The target was a bacterial protein of the DUF600 family, or possibly one domain of it. Its site combined exposed strands with neighboring helices and loops, and the binder was a nanobody.

Target sequence: MIDIPYQSIFNTLQEVLPDDWHKVVFYAQYGENSYSMKYFVDSGDGVYTECFKLKGISKKDIIKAFAVIDSQIMPVRKELSKKDTWYVMTLIVDDEGNFKADYEYEDISEDSIGYYQRWKEKYLNQ

Starting nanobody: QVQLVESGGGLVQAGGSLRLSCGASGTLIRYYDMGWYRQASGKQRELVASITTDLITEYADSVKGRFTISRDNAKNTVYLQMNSLKPEDTAVYYCKAVIPDPLLLYAYWGQGTQVTVSS

Backbone model:
Amino acid sequence: MIDIPYQSIFNTLQEVLPDDWHKVVFYAQYGENSYSMKYFVDSGDGVYTECFKLKGISKKDIIKAFAVIDSQIMPVRKELSKKDTWYVMTLIVDDEGNFKADYEYEDISEDSIGYYQRWKEKYLNQ
Amino acid sequence: QVQLVESGGGLVQAGGSLRLSCGASGTLIRYYDMGWYRQASGKQRELVASITTDLITEYADSVKGRFTISRDNAKNTVYLQMNSLKPEDTAVYYCKAVIPDPLLLYAYWGQGTQVTVSS
């Protein structure tokens, strides 16, 4: 069984981070045949900027990076047993090399908006 | 629920033509950039063609001049016309819908349709 390739995911994400990033929180939500991704960047002041609002980083490049990340995640996730299938992955990386991955195993498709608001509170203090 | 359903695949001799269709339900494709991808056995899924909401198209080099992507927003369908087919075009073909600025959901895949080109 192949594990989630965290280093490859981060290498791809790094191509779409501003030079002064301090901490990044990456959100990947999966359905059976769908994904939704975002990331949030703290440049050291404790304030997160949503990926699509980053200066100097084009939306086109972000969308391409997400497609590459999906190509790295989807094959691994499809091989998981039902009990091991996760629906949200949260990847946290900082500029000191600290790294954490958290998973949501409950299918949140019926409460996607509500789950996302709780996720933002938990990971972004919002 | 958004669903993408591909059709039009099958077995064809080299030099032949096929037209793939991808019908969408649960949404309107006019809001999405649409694409066709393919995956040959043992290989990674690769982009074949894409078409934006503004009708800007892109093609993989291996299919330029042979394949044409188009969209019919009124019929909620995207097409891939495949001409001059070669054995190396053999793959499962997938439709993909991508919303350029999504709130929660970003991209959807179809289930795929098999194209087999015999030599």
């Amino acid at each position: 069984m192949i594990d989630i390739p965290y280093q490859s995911i981060f290498n791809t994400l790094q191509e779409v981070l501003p030079d002064d990033w301090h901490k990044v929180v990456f959100y990947a939500q999966y359905g059976e045949n769908s994904y939704s991704m975002k990331y949030f960047v703290d440049s050291g002041d404790g304030v997160y900027t949503e990926c699509f609002k980053l200066k100097g980083i084009s939306k086109k490049d972000i969308i391409k990076a997400f497609a590459v990340i999906d190509s790295q995640i989807m094959p691994v996730r499809k091989e998981l047993s039902k009990k091991d299938t996760w629906y949200v992955m949260t990847l946290i990386v900082d500029d000191e090399g600290n790294f954490k991955a958290d998973y949501e195993y409950e299918d949140i498709s019926e409460d996607s908006i509500g789950y996302y608001q709780r996720w933002k509170e938990k990971y972004l203090n919002q | 629920q958004v669903q993408l359903v591909e059709s039009g695949g099958g077995l064809v001799q080299a030099g032949g033509s096929l037209r793939l269709s991808c019908g969408a339900s649960g949404t309107l494709i006019r809001y999405y950039d649409m694409g066709w991808y393919r995956q040959a056995s043992g290989k990674q899924r690769e982009l074949v063609a894409s078409i934006t909401t503004d009708l800007i198209t892109e093609y993989a080099d291996s299919v330029k001049g042979r394949f044409t992507i188009s969209r019919d927003n009124a019929k909620n369908t995207v097409y891939l016309q495949m001409n001059s087919l070669k054995p190396e075009d053999t793959a499962v073909y997938y439709c993909k819908a991508v919303i350029p600025d999504p709130l929660l959901l970003y991209a959807y895949w179809g289930q795929g349709t098999q194209v087999t080109v015999s030599s």

Numbering runs sequentially along each chain, without an antibody scheme. All structures and binding outcomes here came from computational prediction, not measurement.

At the start, the binder's third hypervariable loop (CDR3) lay along the target's strand from Ser34 to Lys38, hydrogen bonding through its backbone. The binder's Lys96 hydrogen bonded to target Tyr35, and its framework Trp109 to target Asn33 and Asp70. Each design was compared with the parent sequence, the best found up to that point.

## Design 1: position 102

With aspartate in place of the binder's Pro102, predicted association was strongly disfavored relative to the parent sequence. Proline had only grazed target Lys38, and the variant had no reliable pose. Added charge or altered loop shape may have been responsible.

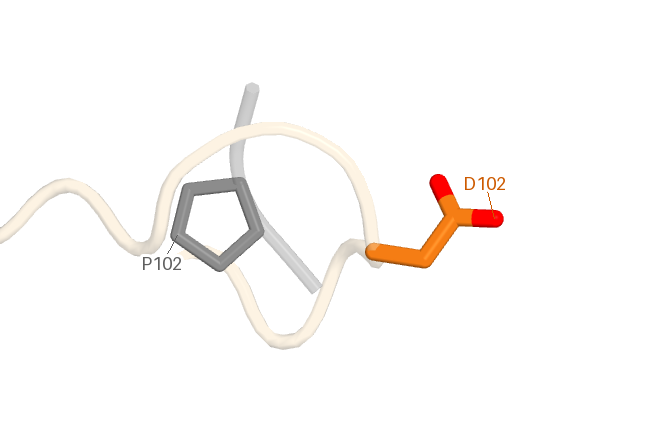
Aspartate (new, orange) in place of Pro102 (old, gray), overlaid on the earlier pose, with no target residues (blue in the close-ups) near enough to draw. In every panel, a dashed line is a polar contact in that particular model; some don't hold up in repeat predictions, and the text doesn't count them.

## Design 2: positions 96, 103 and 104

Arginine in place of Lys96, phenylalanine in place of Leu103 and alanine in place of Leu104 appeared to compromise predicted binding severely. The original residues had contacted target Tyr35, Lys38 and Tyr116, respectively. No dependable pose emerged, and no single replacement could be blamed.

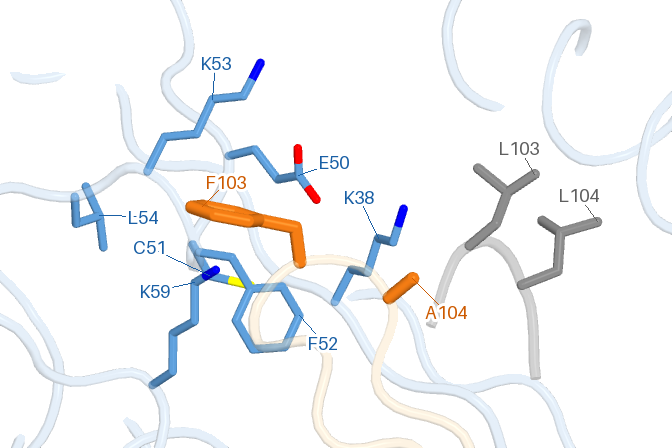
Phe103 and Ala104 overlaid on the earlier pose, near target Lys38, Glu50 and Phe52.

## Design 3: position 106

Lysine in place of Tyr106 brought a loss in predicted affinity. The tyrosine had packed against target Ser36, whereas lysine only brushed Ser36 and Tyr35. A positive charge may have suited this uncharged patch poorly.

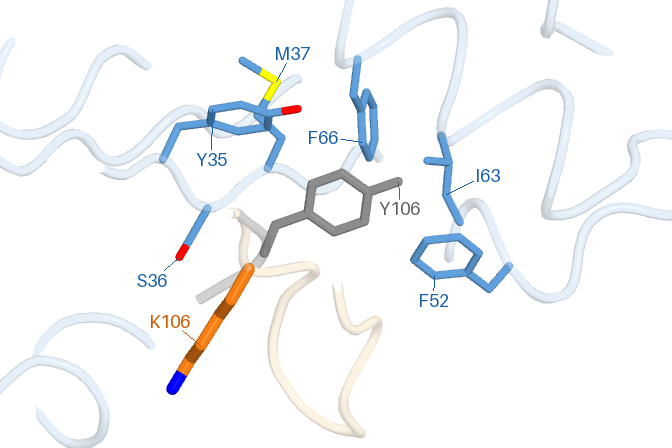
Lysine in place of Tyr106, near target Tyr35 and Ser36.

## Design 4: positions 103 and 104

Once the binder acquired aspartate in place of Leu103 and methionine in place of Leu104, the modelled complex was more stable. Asp103 kept the backbone hydrogen bond to target Lys38 and added a salt bridge to it, despite the like charge of target Glu50 nearby. Flexible Met104 extended leucine's contact with target Tyr116 to Tyr27, Ser36 and Lys38.

Elsewhere, the binder's Pro100 gained packing against target Ile63, while its Leu105 lost a hydrogen bond to target Ser36. Either replacement could have helped, and both entered the parent sequence.

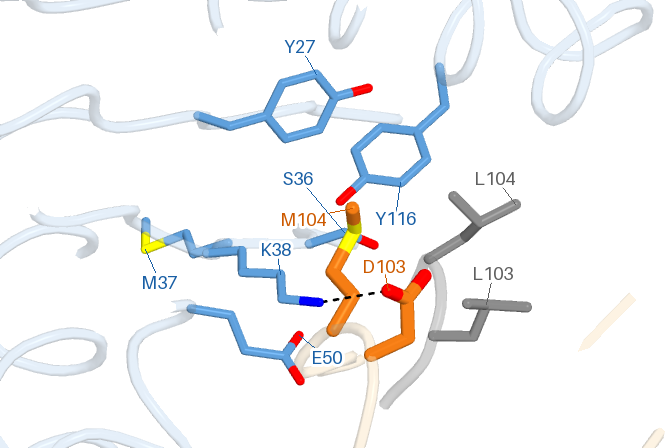
Asp103 and Met104 near target Tyr27, Lys38, Glu50 and Tyr116, with the old binder overlaid on the new pose.

## Design 5: position 106

With tryptophan in place of Tyr106, predicted affinity stayed about where it was. The larger ring covered target Gln29 and Tyr35 as well as Ser36, and the binder's Leu105 regained its bond to Ser36. The extra contact brought no clear benefit, so tyrosine stayed.

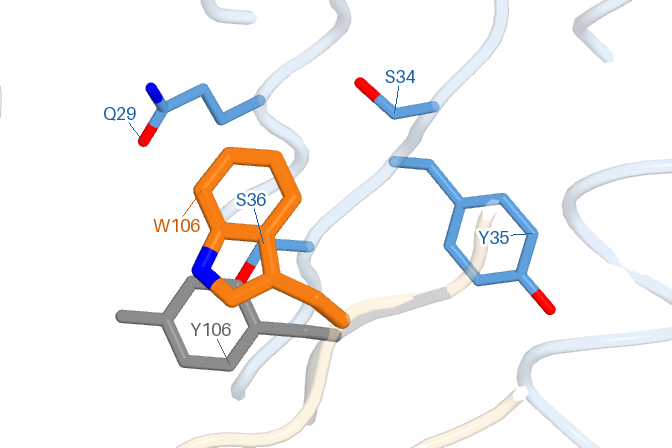
Tryptophan in place of Tyr106, near target Gln29, Tyr35 and Ser36.

## Design 6: positions 103 and 104

For methionine in place of Asp103 with tryptophan in place of Met104, the predicted advantage went to the parent sequence. The salt bridge to target Lys38 disappeared, and Trp104 packed only against target Tyr116. The binder's Leu105 also traded its backbone pairing with target Met37 for a bond to Ser36. Lost charge pairing and a poorer fit of the rigid ring were both plausible causes.

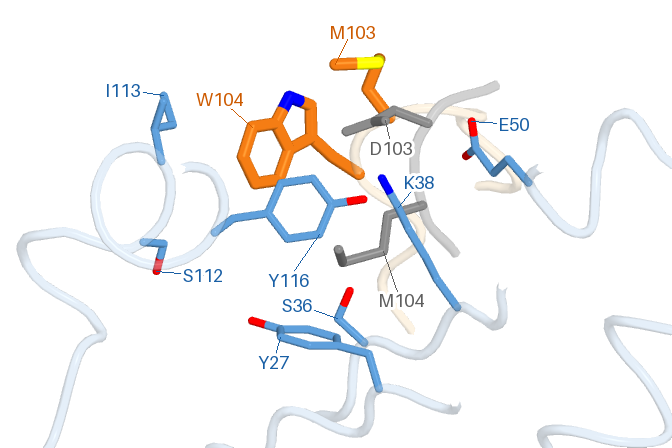
Met103 and Trp104 near target Tyr27, Lys38 and Tyr116.

## Design 7: positions 96, 102 and 105

With glutamate in place of Lys96, tryptophan in place of Pro102 and methionine in place of Leu105, modelled association was heavily disfavored. Glu96 lost lysine's hold on target Tyr35 and sat near target Asp70, a likely repulsion. Trp102 found no lasting partner. Met105 kept target Phe52 and Phe66 but lost leucine's packing against Tyr35 and Ile63.

The binder's Trp109 also lost its bond to Asp70. New framework contacts, including a salt bridge from binder Arg45 to Asp70, evidently did not compensate.

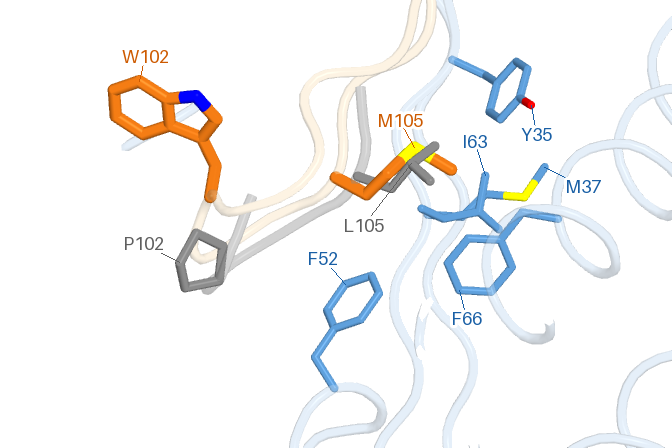
Trp102 and Met105, with target Tyr35, Phe52, Ile63 and Phe66.

## Design 8: position 106

Glutamine in place of Tyr106 appeared neutral for predicted binding and was not kept. Like lysine earlier, it made only glancing contact with target Tyr35 and Ser36. This suggested that lysine's problem was its charge more than the missing ring, although their parent sequences differed.

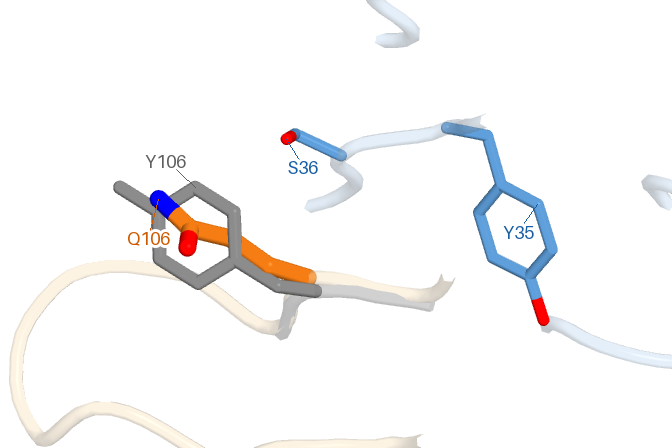
Glutamine in place of Tyr106, near target Tyr35 and Ser36.

## Design 9: positions 103 and 108

Serine in place of Asp103 with phenylalanine in place of Tyr108 gave a loss in computed affinity. Phe108 packed against target Ser34 as tyrosine had. Serine kept the backbone bond to target Lys38 but could not form the salt bridge, and the binder's Met104 slipped off target Tyr27 and Ser36. Position 103 was therefore the likelier cause.

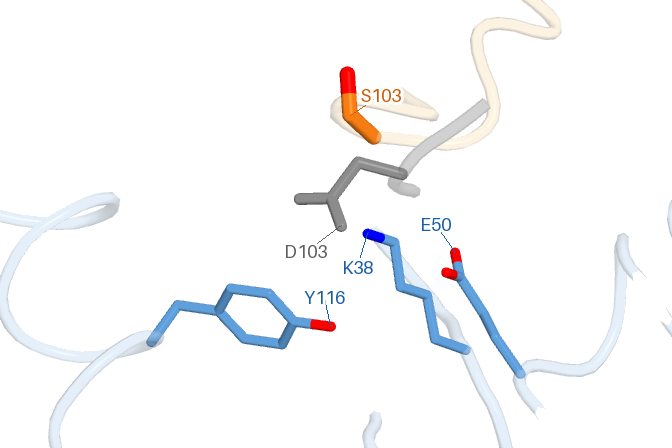
Serine in place of Asp103, near target Lys38, Glu50 and Tyr116.

## Design 10: position 107

Given methionine in place of Ala107, the complex was predicted to be far less stable. Alanine had packed against target Tyr35 while their backbones hydrogen bonded. The variant had no trustworthy pose, suggesting that this close pairing left little room for a long side chain.

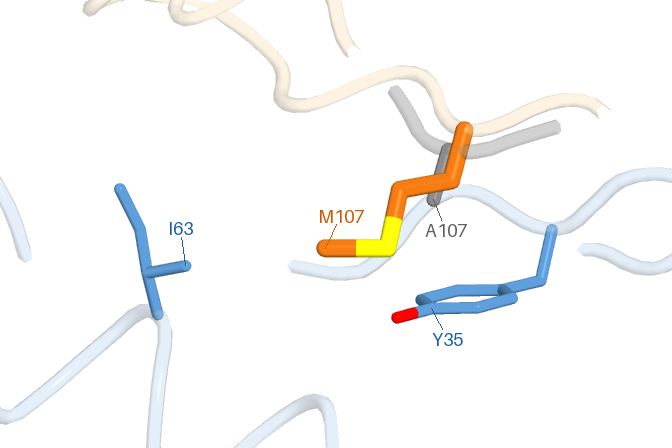
Methionine in place of Ala107, near target Tyr35 and Ile63.

## Design 11: positions 101 and 107

With glutamine in place of Asp101 and leucine in place of Ala107, predicted affinity fell sharply. Asp101 had scarcely reached target Phe52, and again no reliable pose emerged. Crowding against target Tyr35 by Leu107 would fit the previous design, though glutamine could have contributed.

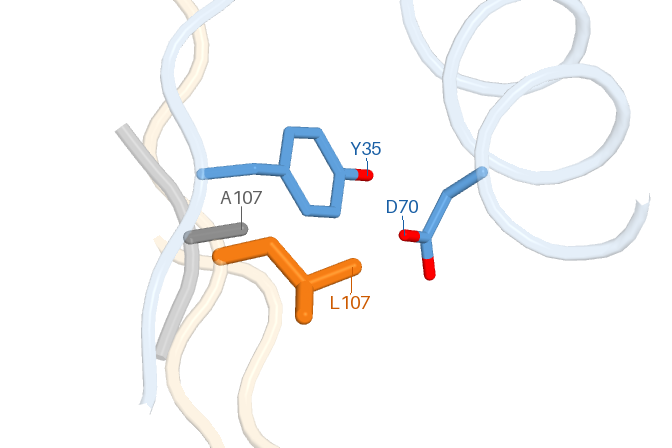
Leucine in place of Ala107, near target Tyr35 and Asp70.

## Design 12: positions 102 and 103

For isoleucine in place of Pro102 with serine in place of Asp103, the computed comparison favored the parent sequence. Ile102 merely skimmed target Phe52 and Lys59, where proline had skimmed Lys38 and Glu50. Serine again gave up the Lys38 salt bridge, a loss shared with designs 6 and 9.

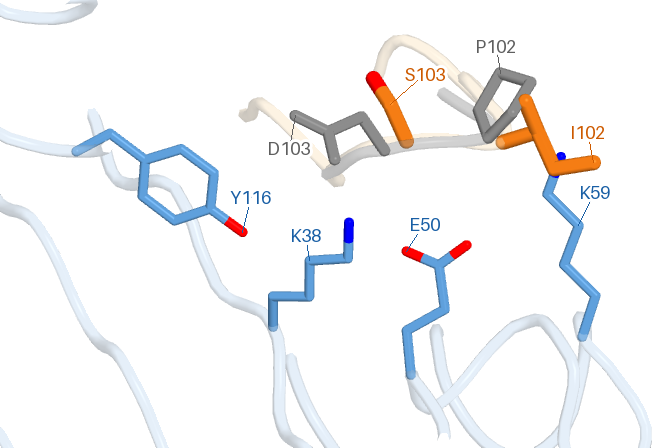
Ile102 and Ser103 near target Lys38, Glu50 and Lys59.

## Design 13: position 100

With phenylalanine in place of Pro100, predicted association was favored over the parent sequence. Proline had packed against target Phe52 and Ile63, while the new ring lay against Phe52 and Lys59. An aromatic face probably suited the neighboring ring and lysine's hydrocarbon stem. This replacement was carried forward.

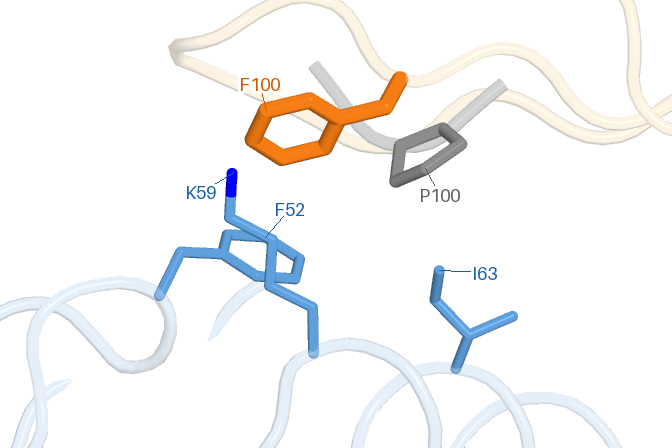
Phenylalanine in place of Pro100, near target Phe52, Lys59 and Ile63.

## Design 14: positions 30 and 106

Isoleucine in place of Arg30 with tryptophan in place of Tyr106 appeared to boost predicted binding. Position 30, in CDR1, made no persistent target contact either way. Trp106 added target Gln29 to its Ser36 contact, and the binder's Phe100 reached target Ile63. Yet Asp103 lost its salt bridge to target Lys38, and Met104 its packing against Ser36.

Since tryptophan alone had been neutral earlier, the contacts did not clearly explain the gain. Both replacements joined the parent sequence.

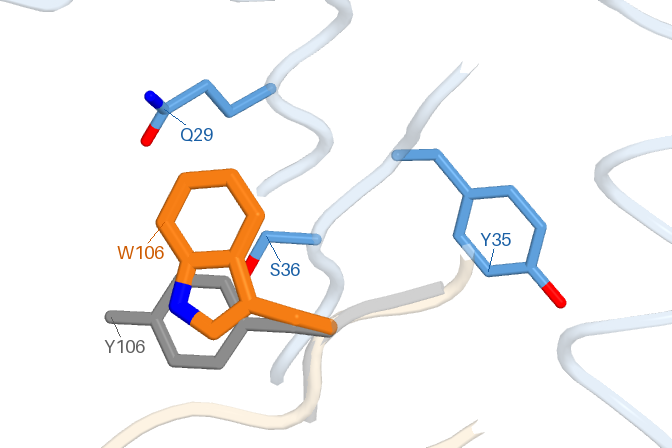
Tryptophan in place of Tyr106, beside target Gln29, Tyr35 and Ser36.

## Design 15: positions 103 and 107

Glutamine in place of Asp103 with methionine in place of Ala107 produced a large loss in predicted affinity. The old residues had made backbone bonds to target Lys38 and Tyr35, but the variant could not be placed reliably. Met107 alone had done similar damage, making it the main suspect.

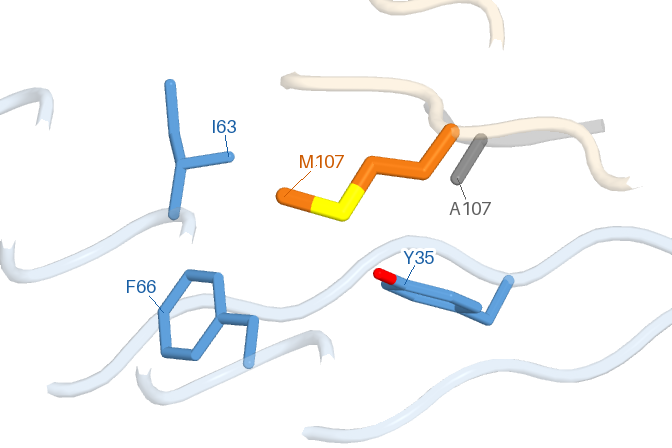
Methionine in place of Ala107, near target Tyr35, Ile63 and Phe66.

## Design 16: positions 29, 98 and 102

With phenylalanine in place of Ile29, isoleucine in place of Val98 and glycine in place of Pro102, the modelled complex became more stable. None of the old residues had steadily contacted the target, and of the new ones only Ile98 brushed target Ile63. The contacts left the gain unexplained, though the loops may have settled differently. All three replacements were kept.

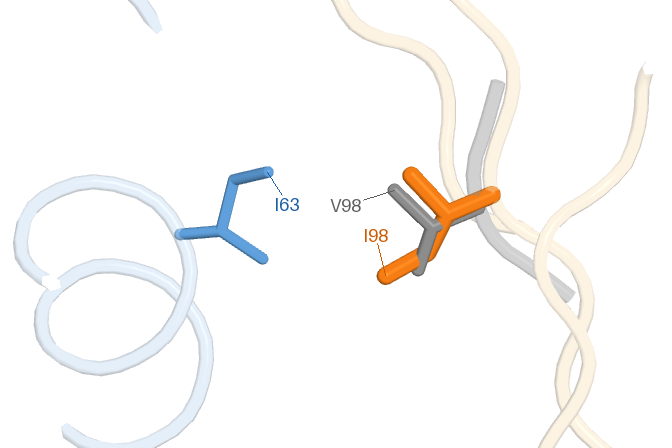
Isoleucine in place of Val98, near target Ile63.

## What the target favored

Design 16 was the best overall, predicted to bind far better than the start, with a confidently modelled interface.

Final nanobody: QVQLVESGGGLVQAGGSLRLSCGASGTLFIYYDMGWYRQASGKQRELVASITTDLITEYADSVKGRFTISRDNAKNTVYLQMNSLKPEDTAVYYCKAIIFDGDMLWAYWGQGTQVTVSS

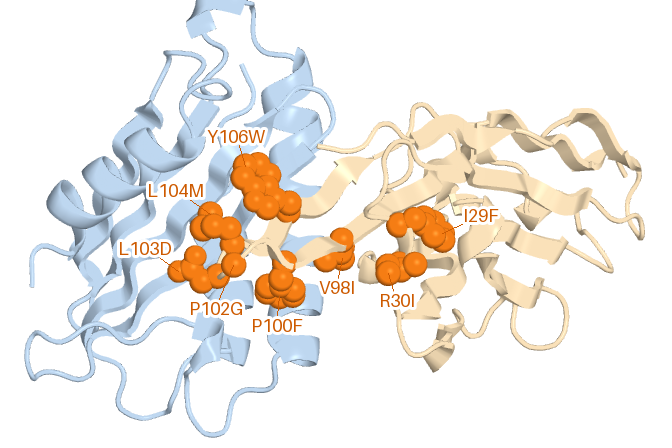
The final complex, with the target pale blue, the binder pale orange and the changed side chains as orange spheres.

The predictions favored a CDR3 running closely along the target's strand, with backbone bonds from binder positions 103, 105 and 107 to target Lys38, Ser36 and Tyr35. Around this spine, the binder's Phe100 and Leu105 supplied hydrophobic packing against target Phe52 and Ile63, and flexible Met104 against Tyr27 and Tyr116. Aspartate was favored at 103, its salt bridge to Lys38 present again in the final model. Binder position 106 accepted aromatic or neutral polar side chains.

Further support came from binder Lys96 on target Tyr35, Tyr108 on Ser34, Trp109 on Asn33 and Asp70, and a salt bridge from binder Glu58 to target Lys64, though none was tested alone.

Above all, the predictions favored keeping the binder's small Ala107. They also argued against aspartate at 102, lysine at 106 and, less certainly, a negative charge at 96 beside target Asp70.